# Substitutions in a minibinder against an Oceanospirillaceae thioesterase

The starting design was a 63-residue minibinder that lay with one of its β-strands paired along a strand of its target, a thioesterase from Oceanospirillaceae.

Target sequence: MMRSLLLLLARPWRRPMSALSVTRHRFRVMPWDCDLNVHLTNGRYPQWLDLARTEFFLRIGAGPLFVRFGWRSVLASQTLTFVREIKPLAAVDVESRVLHWDKKYFYMEHRFLVDGRLHAKALARIAMLKGGKVRSFGALQQAIARYQQLPGMEQPETPVAPLEVLAKIELLGAKRLAEEEREARHAARPQG

Starting design: DDDYDFDYKEVNVIVTFDGETFKIKAFIMDDIDEIVYWIEFKDGETLEVTVRRDGKVKVEVIN

Computed backbone of the complex, before any changes:
Amino acid sequence: MMRSLLLLLARPWRRPMSALSVTRHRFRVMPWDCDLNVHLTNGRYPQWLDLARTEFFLRIGAGPLFVRFGWRSVLASQTLTFVREIKPLAAVDVESRVLHWDKKYFYMEHRFLVDGRLHAKALARIAMLKGGKVRSFGALQQAIARYQQLPGMEQPETPVAPLEVLAKIELLGAKRLAEEEREARHAARPQG
Amino acid sequence: DDDYDFDYKEVNVIVTFDGETFKIKAFIMDDIDEIVYWIEFKDGETLEVTVRRDGKVKVEVIN
């Protein structure tokens, strides 16, 4: 598949959504997506999240940046929470939105909805990379505006971090400190 | 218009738990030596996956 030039040429026909928009990606649960318990297998959810995030980036206009200019996203942390099982043949809407960003990371919420009810959710910490360097989500938005020729586009102010995002940051920090203490204790032990 | 330059390490993680496989690409920056992923199951169990910069992976069930 050569540089999907035809796909890139088709992109000017779609108006990009705001980076703060909620995108929806619909999946249909097929029998091969299910385990022996006749429900969507738990291992499939991260795969569907990857697809939903890709759809989000395409909808906000980042596709050409990924294809032509070496941008990509990487998952730095994810909390995936199962609430209700999803039955075969269900239509599942995965809603994706950015909750907050800082200079290193941005945080996305994904909600798996069946008939409007929450069946699973994810909170992801994500970084953008370009040419082997980390770029902020704000920098991505500026690059989109430049490439898509969206005059008057200013870098949006990040929303105030919701408590769930703050809790995730705190928990990750606490885990790092606990590991540093363990390593310091280990290094102080006499070993021959 | 660029942000800070950060060194990073990308680690690919494959976790098999209770017959299911979870594939994660972990991304760890210089000022973070490990990243943690949580999978919270309906029955109250939580699978905690810790990925270190050196590629070491720890998997724990917490309740």
């Amino acid at each position: 598949m050569m540089r999907s030039l035809l796909l890139l040429l088709a992109r000017p026909w779609r108006r990009p959504m705001s980076a703060l928009s909620v995108t929806r990606h619909r999946f249909r649960v097929m029998p091969w997506d299910c385990d022996l318990n006749v429900h969507l297998t738990n291992g499939r959810y991260p795969q569907w999240l990857d697809l939903a995030r890709t759809e989000f980036f395409l909808r906000i206009g980042a596709g050409p940046l990924f294809v032509r200019f070496g941008w990509r996203s990487v998952l730095a942390s994810q909390t995936l929470t199962f609430v209700r099982e999803i039955k075969p043949l269900a239509a599942v809407d995965v809603e994706s939105r950015v909750l907050h960003w800082d200079k290193k990371y941005f945080y996305m919420e994904h909600r798996f909805l069946v008939d409007g009810r929450l069946h699973a959710k994810a909170l992801a910490r994500i970084a953008m990379l370009k040419g082997g360097k980390v770029r902020s989500f704000g920098a991505l938005q500026q690059a989109i505006a430049r490439y898509q020729q969206l005059p008057g586009m200013e870098q949006p102010e990040t929303p105030v971090a919701p408590l769930e995002v703050l809790a995730k940051i705190e928990l990750l920090g606490a885990k790092r400190l606990a590991e540093e203490e363990r390593e310091a204790r280990h290094a102080a032990r006499p070993q021959g | 218009d660029d942000d800070y330059d950060f060194d990073y390490k990308e680690v690919n993680v494959i976790v098999t738990f209770d017959g299911e496989t979870f594939k994660i690409k972990a991304f760890i920056m210089d000022d973070i030596d490990e990243i943690v992923y949580w999978i919270e199951f309906k029955d109250g169990e939580t699978l905690e996956v810790t990925v270190r910069r050196d590629g070491k992976v720890k998997v724990e069930v917490i309740n």

In the binder's third strand, Trp38 and Glu40 made backbone hydrogen bonds with target Gln78, Leu80 and Phe82. The second strand reached target Asn42, Gly43 and Val74, while binder loops lay against target Lys103, Lys104 and Val134. All structures were computed, and each effect on binding was a model's judgment of the interface, not a measurement. Each round modified the best design so far, called the template.

## 1. Phe27Tyr/Ile32Glu/Tyr37Phe

Binder Phe27, in the second strand, touched target Val74 and Leu129, and loop residue Ile32 touched target Tyr105. Third-strand Tyr37 lay against target Leu75, Ser77 and Gln78, hydrogen bonding to the Leu75 backbone. The variant was predicted to bind better and became the template.

Tyr27 paired its backbone with target Leu75, Glu32 formed salt bridges with target Lys104 and Arg176, and Phe37 kept its packing without the hydrogen bond. An acid plausibly suited those basic neighbors, but no substitution could be credited individually.

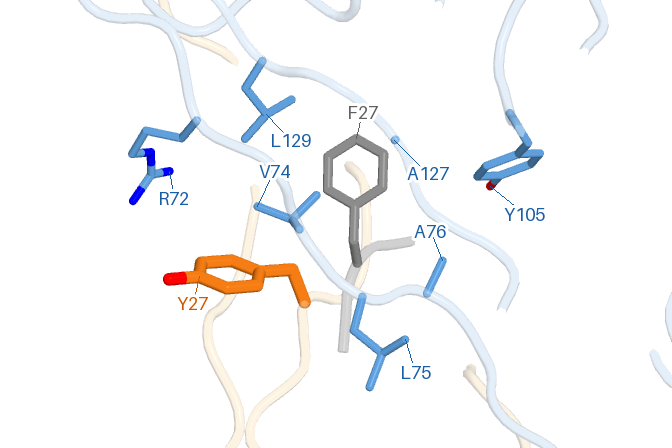
Phe27Tyr, with the old side chain gray, the new one orange, and target residues including Val74, Leu75 and Leu129 blue. Here and below, any dashes link polar atoms that lie close in one sampled model; some don't hold up in repeat predictions, and the text doesn't count them.

## 2. Ile39Glu

Ile39, in the binder's third strand, rested against target Phe82. Glutamate brought a large predicted loss and was not kept. The model could not place the binder reliably, possibly because a charge was costly to bury against an aromatic surface.

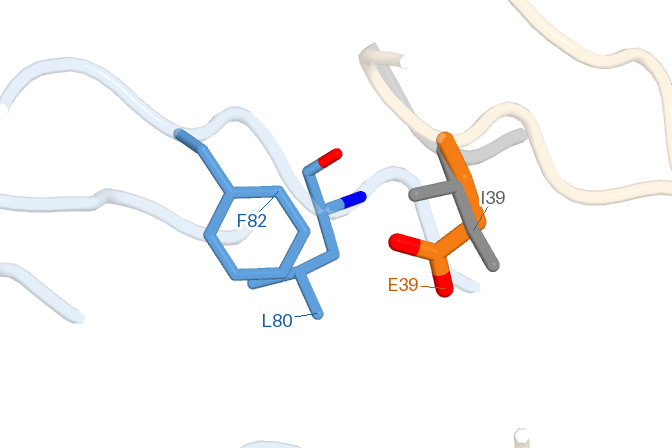
Ile39Glu, laid onto the template's pose, beside target Leu80 and Phe82.

## 3. Lys23Pro/Phe37Leu/Glu40Tyr

Binder Lys23, in the second strand, grazed target Pro46, and Phe37 covered target Leu75, Ser77 and Gln78. Glu40, besides its backbone pairing, touched target Thr79 and hydrogen bonded to Thr81. The variant was much less likely to bind, by the model, and was dropped.

No dependable pose emerged. Proline may have disrupted the strand, although its effect could not be separated from the others.

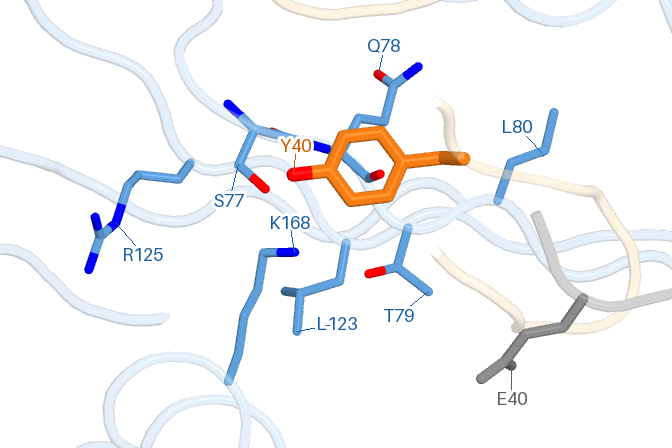
Glu40Tyr, laid onto the template's pose, near target Gln78, Thr79 and Leu80.

## 4. Lys58Ala

Lys58, in the binder's fifth strand, had no lasting contact with the target. Predicted affinity was about the same, and the template stood. Alanine likewise made no steady contact, suggesting a peripheral position.

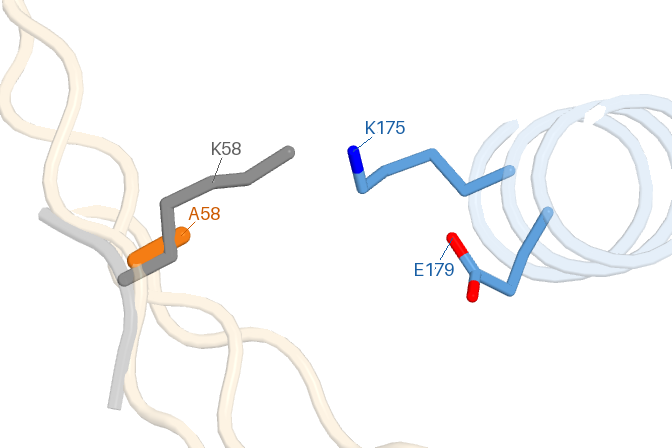
Lys58Ala with target Lys175 and Glu179.

## 5. Phe6Ser/Asp33Ser/Glu40Leu

In the binder's loops, Phe6 touched target Val134 and Asp33 sat near the like-charged target Glu180. Glu40 lay over target Thr79 and Thr81. This combination was expected to be a far weaker binder and was set aside. Its placement was uncertain, leaving no contacts from which to assign the loss.

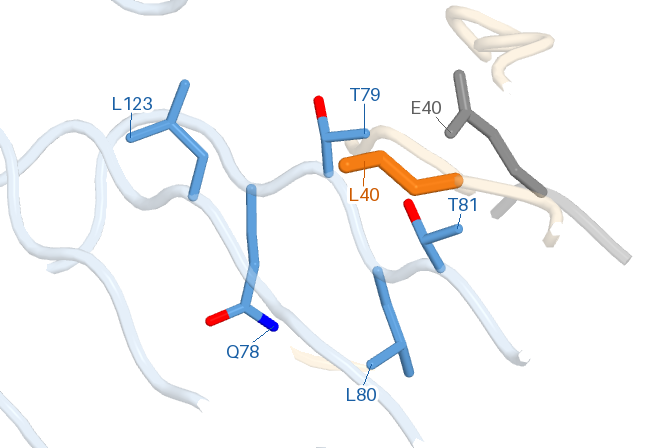
Glu40Leu, laid onto the template's pose, near target Thr79, Leu80 and Thr81.

## 6. Ile39Gln

Glutamine replaced the binder isoleucine that met target Phe82. Predicted affinity fell, so isoleucine stayed.

Gln39 touched target Leu80 and hydrogen bonded to the backbone of target Asn42, but both this position and binder Phe22 lost contact with target Phe82. The new polar interactions apparently did not repay the lost nonpolar packing.

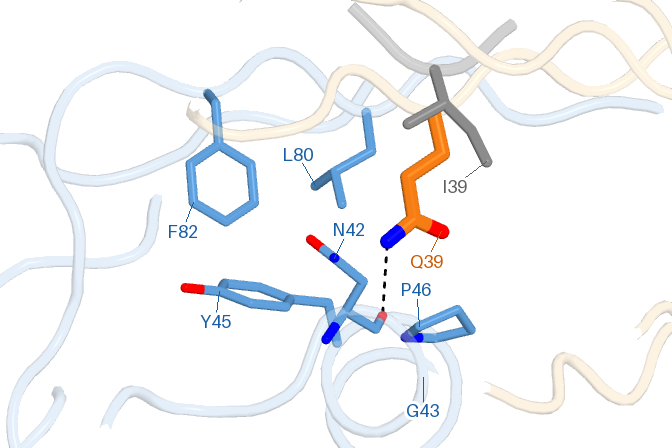
Ile39Gln among target Asn42, Pro46, Leu80 and Phe82.

## 7. Phe6Tyr

Binder Phe6 leaned on target Val134 from a loop. Tyrosine was predicted to bind about equally well and was not adopted. It held the same contact, so the hydroxyl seemed to add little.

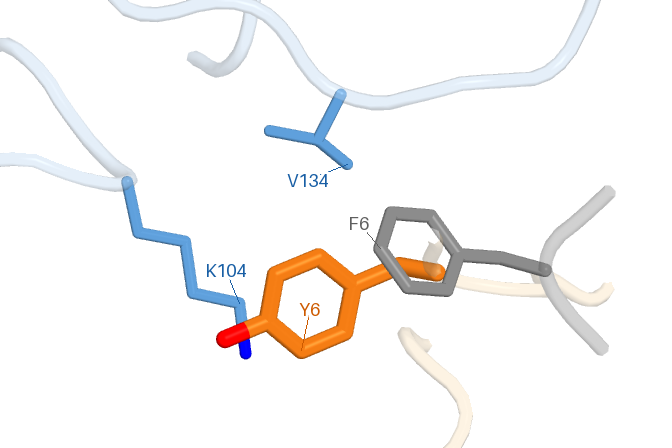
Phe6Tyr near target Lys104 and Val134, with the template laid onto the new pose.

## 8. Lys25Ser/Tyr27Glu/Ile39His

In the binder's second strand, Lys25 brushed target Leu75, while Tyr27 paired with that residue's backbone and touched target Val74. Ile39 met target Phe82. The variant was predicted to bind much worse, and the template was retained.

The binder took a different pose, with Ser25 and His39 at target Glu154 and Glu27 at target Arg135, Ser136 and Ala139. Losing nonpolar packing on both strands may have undermined the original arrangement.

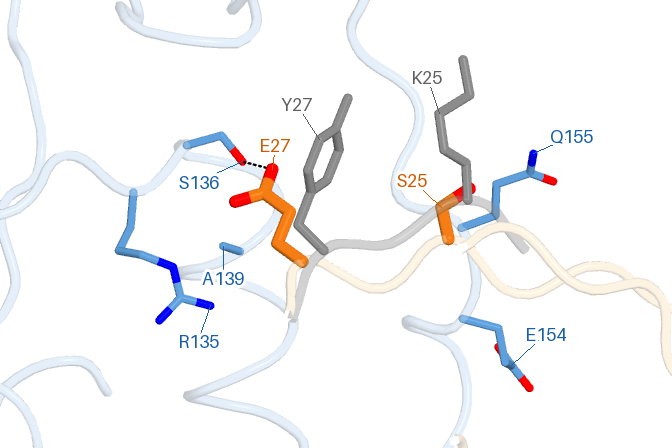
Tyr27Glu and Lys25Ser near target Arg135, Ser136 and Glu154, with the template laid onto the new pose.

## 9. Ile35Val

Ile35, in the binder's third strand, made only glancing contact with target Ala76 in the template. Valine gave a predicted gain and was carried forward.

Val35 and Phe37 both settled against target Ala76, Trp38 reached target Lys175, and Glu20 hydrogen bonded to the backbone of target Asn42. The smaller side chain, still β-branched, probably let the strand sit closer.

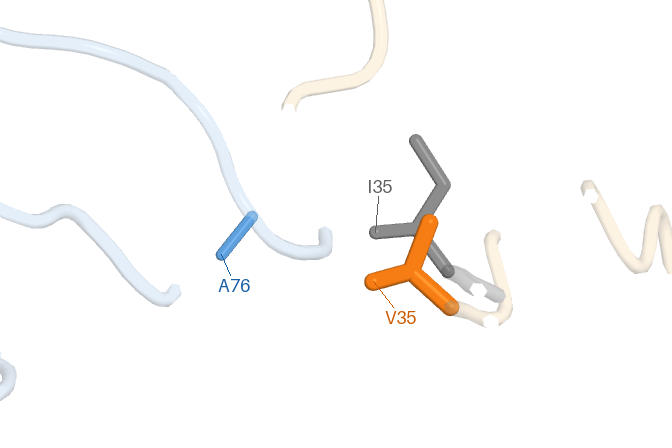
Ile35Val beside target Ala76.

## 10. Glu40Met

Binder Glu40 lay across target Thr79 and Thr81, hydrogen bonding to the latter. The methionine variant was expected to be a weaker binder and was not kept.

Met40 preserved the packing and backbone pairing but lacked the side-chain hydrogen bond, and binder Trp38 lost contact with target Lys175. Whether either change caused the loss was unclear.

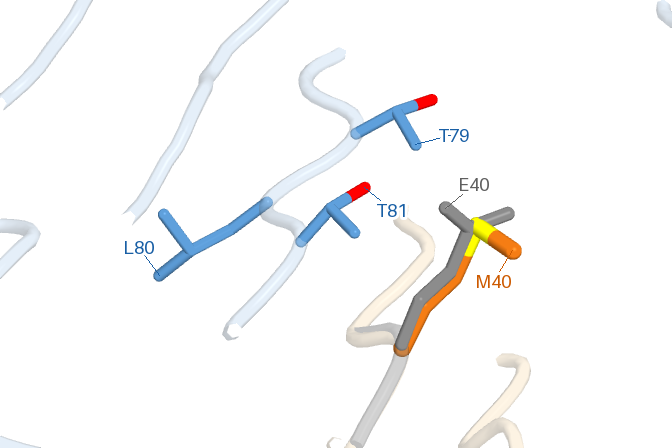
Glu40Met with target Thr79, Leu80 and Thr81.

## 11. Phe17Tyr

Phe17, in the binder's first strand, had no consistent target contact. With tyrosine the design was less likely to bind, by the model, and phenylalanine remained.

Tyr17 also stayed off the target, yet binder Val35 and Phe37 lost target Ala76, and Trp38 lost target Lys175. The hydroxyl may have acted indirectly, by disturbing the binder's own packing.

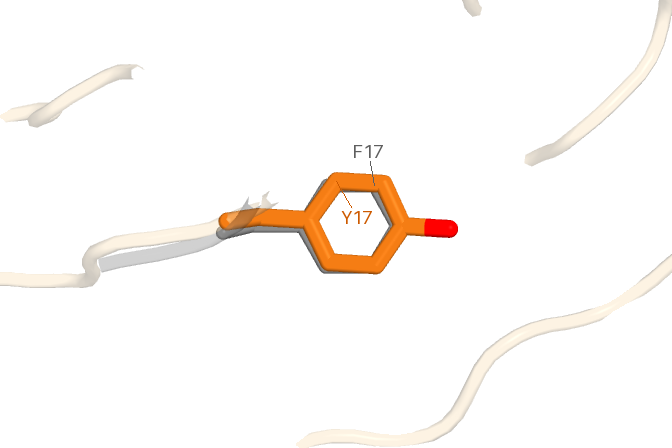
Phe17Tyr, with no target residue close enough to be drawn.

## 12. Ile39Phe

Binder Ile39 still rested on target Phe82. With phenylalanine, predicted affinity rose, and this variant became the template.

Phe39 contacted target Leu80 as well as Phe82. The larger ring probably covered this hydrophobic patch more fully, consistent with the predicted losses for glutamate and glutamine.

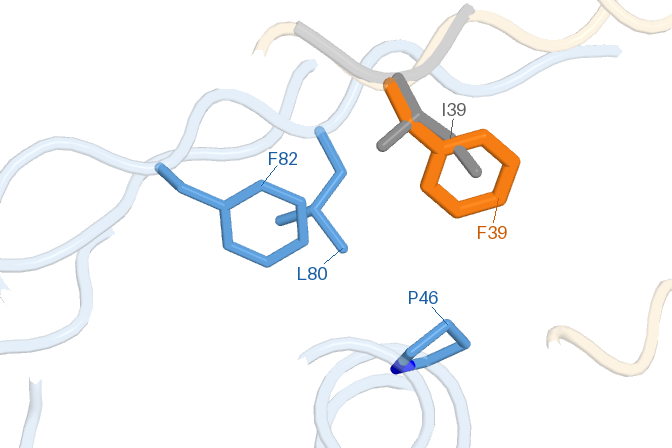
Ile39Phe among target Pro46, Leu80 and Phe82.

## 13. Glu40Leu

Leucine, now on its own, replaced the binder glutamate over target Thr79 and Thr81. Predicted affinity was essentially unchanged, and glutamate stayed.

Leu40 kept the backbone pairing and touched target Thr81 without hydrogen bonding to it, so that bond appeared dispensable. Leucine alone was thus unlikely to explain round 5, though the template had since changed.

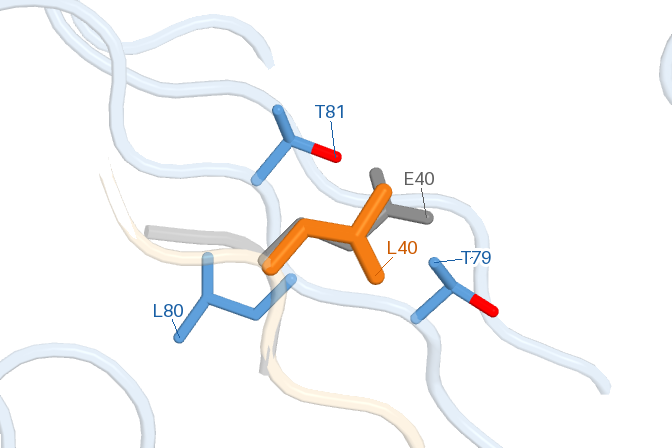
Glu40Leu with target Thr79, Leu80 and Thr81.

## 14. Glu40His

The same binder glutamate, facing the target threonines, was changed to histidine. The variant was about as likely to bind, by the model, and was not adopted. His40 touched target Thr81 and kept the backbone bonds to target Leu80 and Phe82, which may have mattered more than the side chain.

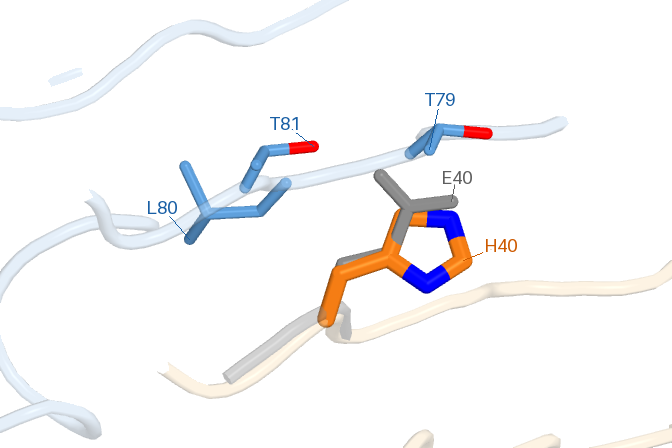
Glu40His with target Thr79, Leu80 and Thr81.

## 15. Trp38Asp

Binder Trp38 spanned target Thr79 on the strand and Leu171, Leu172 and Lys175 on a target helix. Aspartate produced a predicted loss, and tryptophan was retained.

Asp38 kept the backbone pairing and formed a salt bridge with target Lys175, but no longer reached the leucines. The charge pair seemed a poor exchange for the indole's broad hydrophobic contact.

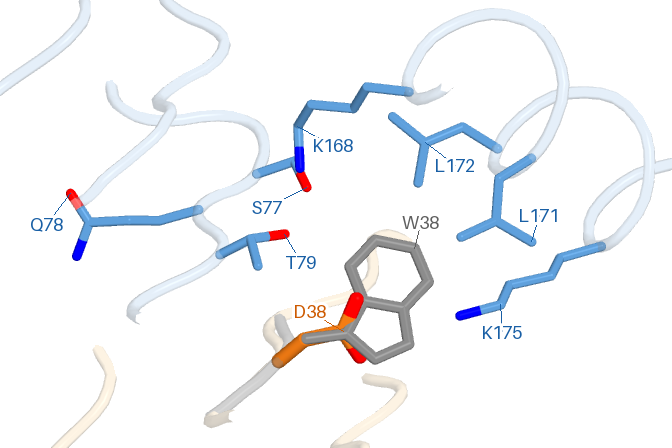
Trp38Asp near target Thr79, Leu171, Leu172 and Lys175.

## 16. Tyr4Val

Tyr4, in the binder's N-terminal loop, touched target Lys103 and paired its backbone with target Val134. The valine variant was expected to be a comparable binder, and the template stood. Val4 kept the lysine contact but lost the backbone bond, perhaps offset by a new salt bridge from binder Asp5 to target Lys133.

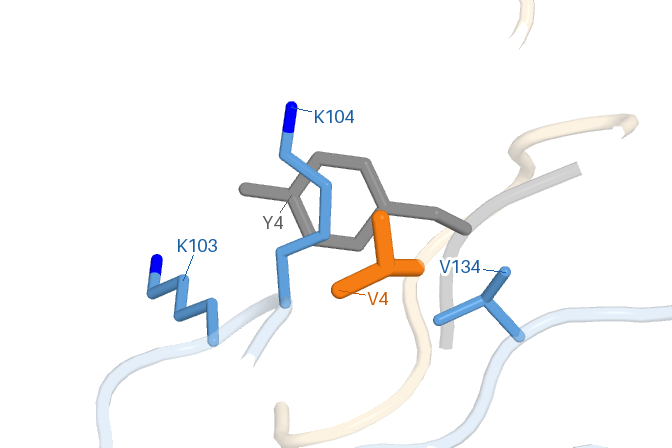
Tyr4Val near target Lys103, Lys104 and Val134.

## 17. Glu40Arg

Arginine reversed the charge of binder Glu40, which contacted target Thr79 and Thr81. There was no clear predicted gain or loss, and glutamate was kept. Arg40 retained the threonine packing and backbone pairing, suggesting that charge mattered little here.

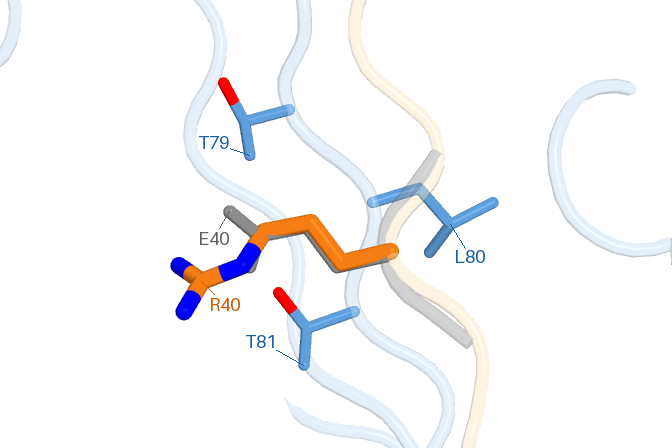
Glu40Arg with target Thr79, Leu80 and Thr81.

## The final design and what the target favors

The best design was the round 12 variant, carrying Phe27Tyr/Ile32Glu/Ile35Val/Tyr37Phe/Ile39Phe. It was predicted to bind far better than the starting design, with a confidently modelled interface.

Final design: DDDYDFDYKEVNVIVTFDGETFKIKAYIMDDEDEVVFWFEFKDGETLEVTVRRDGKVKVEVIN

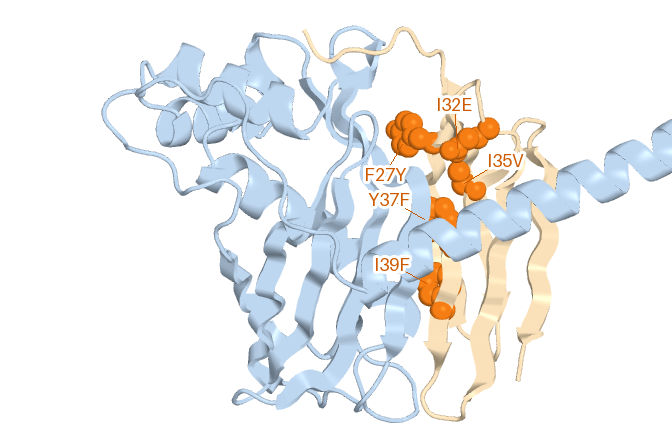
The final complex, with the target pale blue, the binder pale orange, and side chains that differ from the start as orange spheres.

The predictions favored a binder strand paired with target Gln78 to Phe82 and carrying well-fitted hydrophobic side chains: a compact valine at position 35 against target Ala76, tryptophan at 38 against target Leu171 and Leu172, and phenylalanine at 39 over target Leu80 and Phe82. Binder Tyr27, Glu32 and Phe37 were favored as a group, placing aromatic rings along target Val74 to Gln78 and an acid among target Lys104, Arg125 and Arg176.

Binder positions 4, 6 and 58 tolerated the single substitutions tried, and position 40 accepted leucine, histidine or arginine, although methionine gave a predicted loss on an earlier template. The predictions disfavored polar or acidic side chains at 39, aspartate at 38 and tyrosine at 17. A new hydrogen bond or salt bridge did not appear to compensate for lost hydrophobic packing at the center of the interface.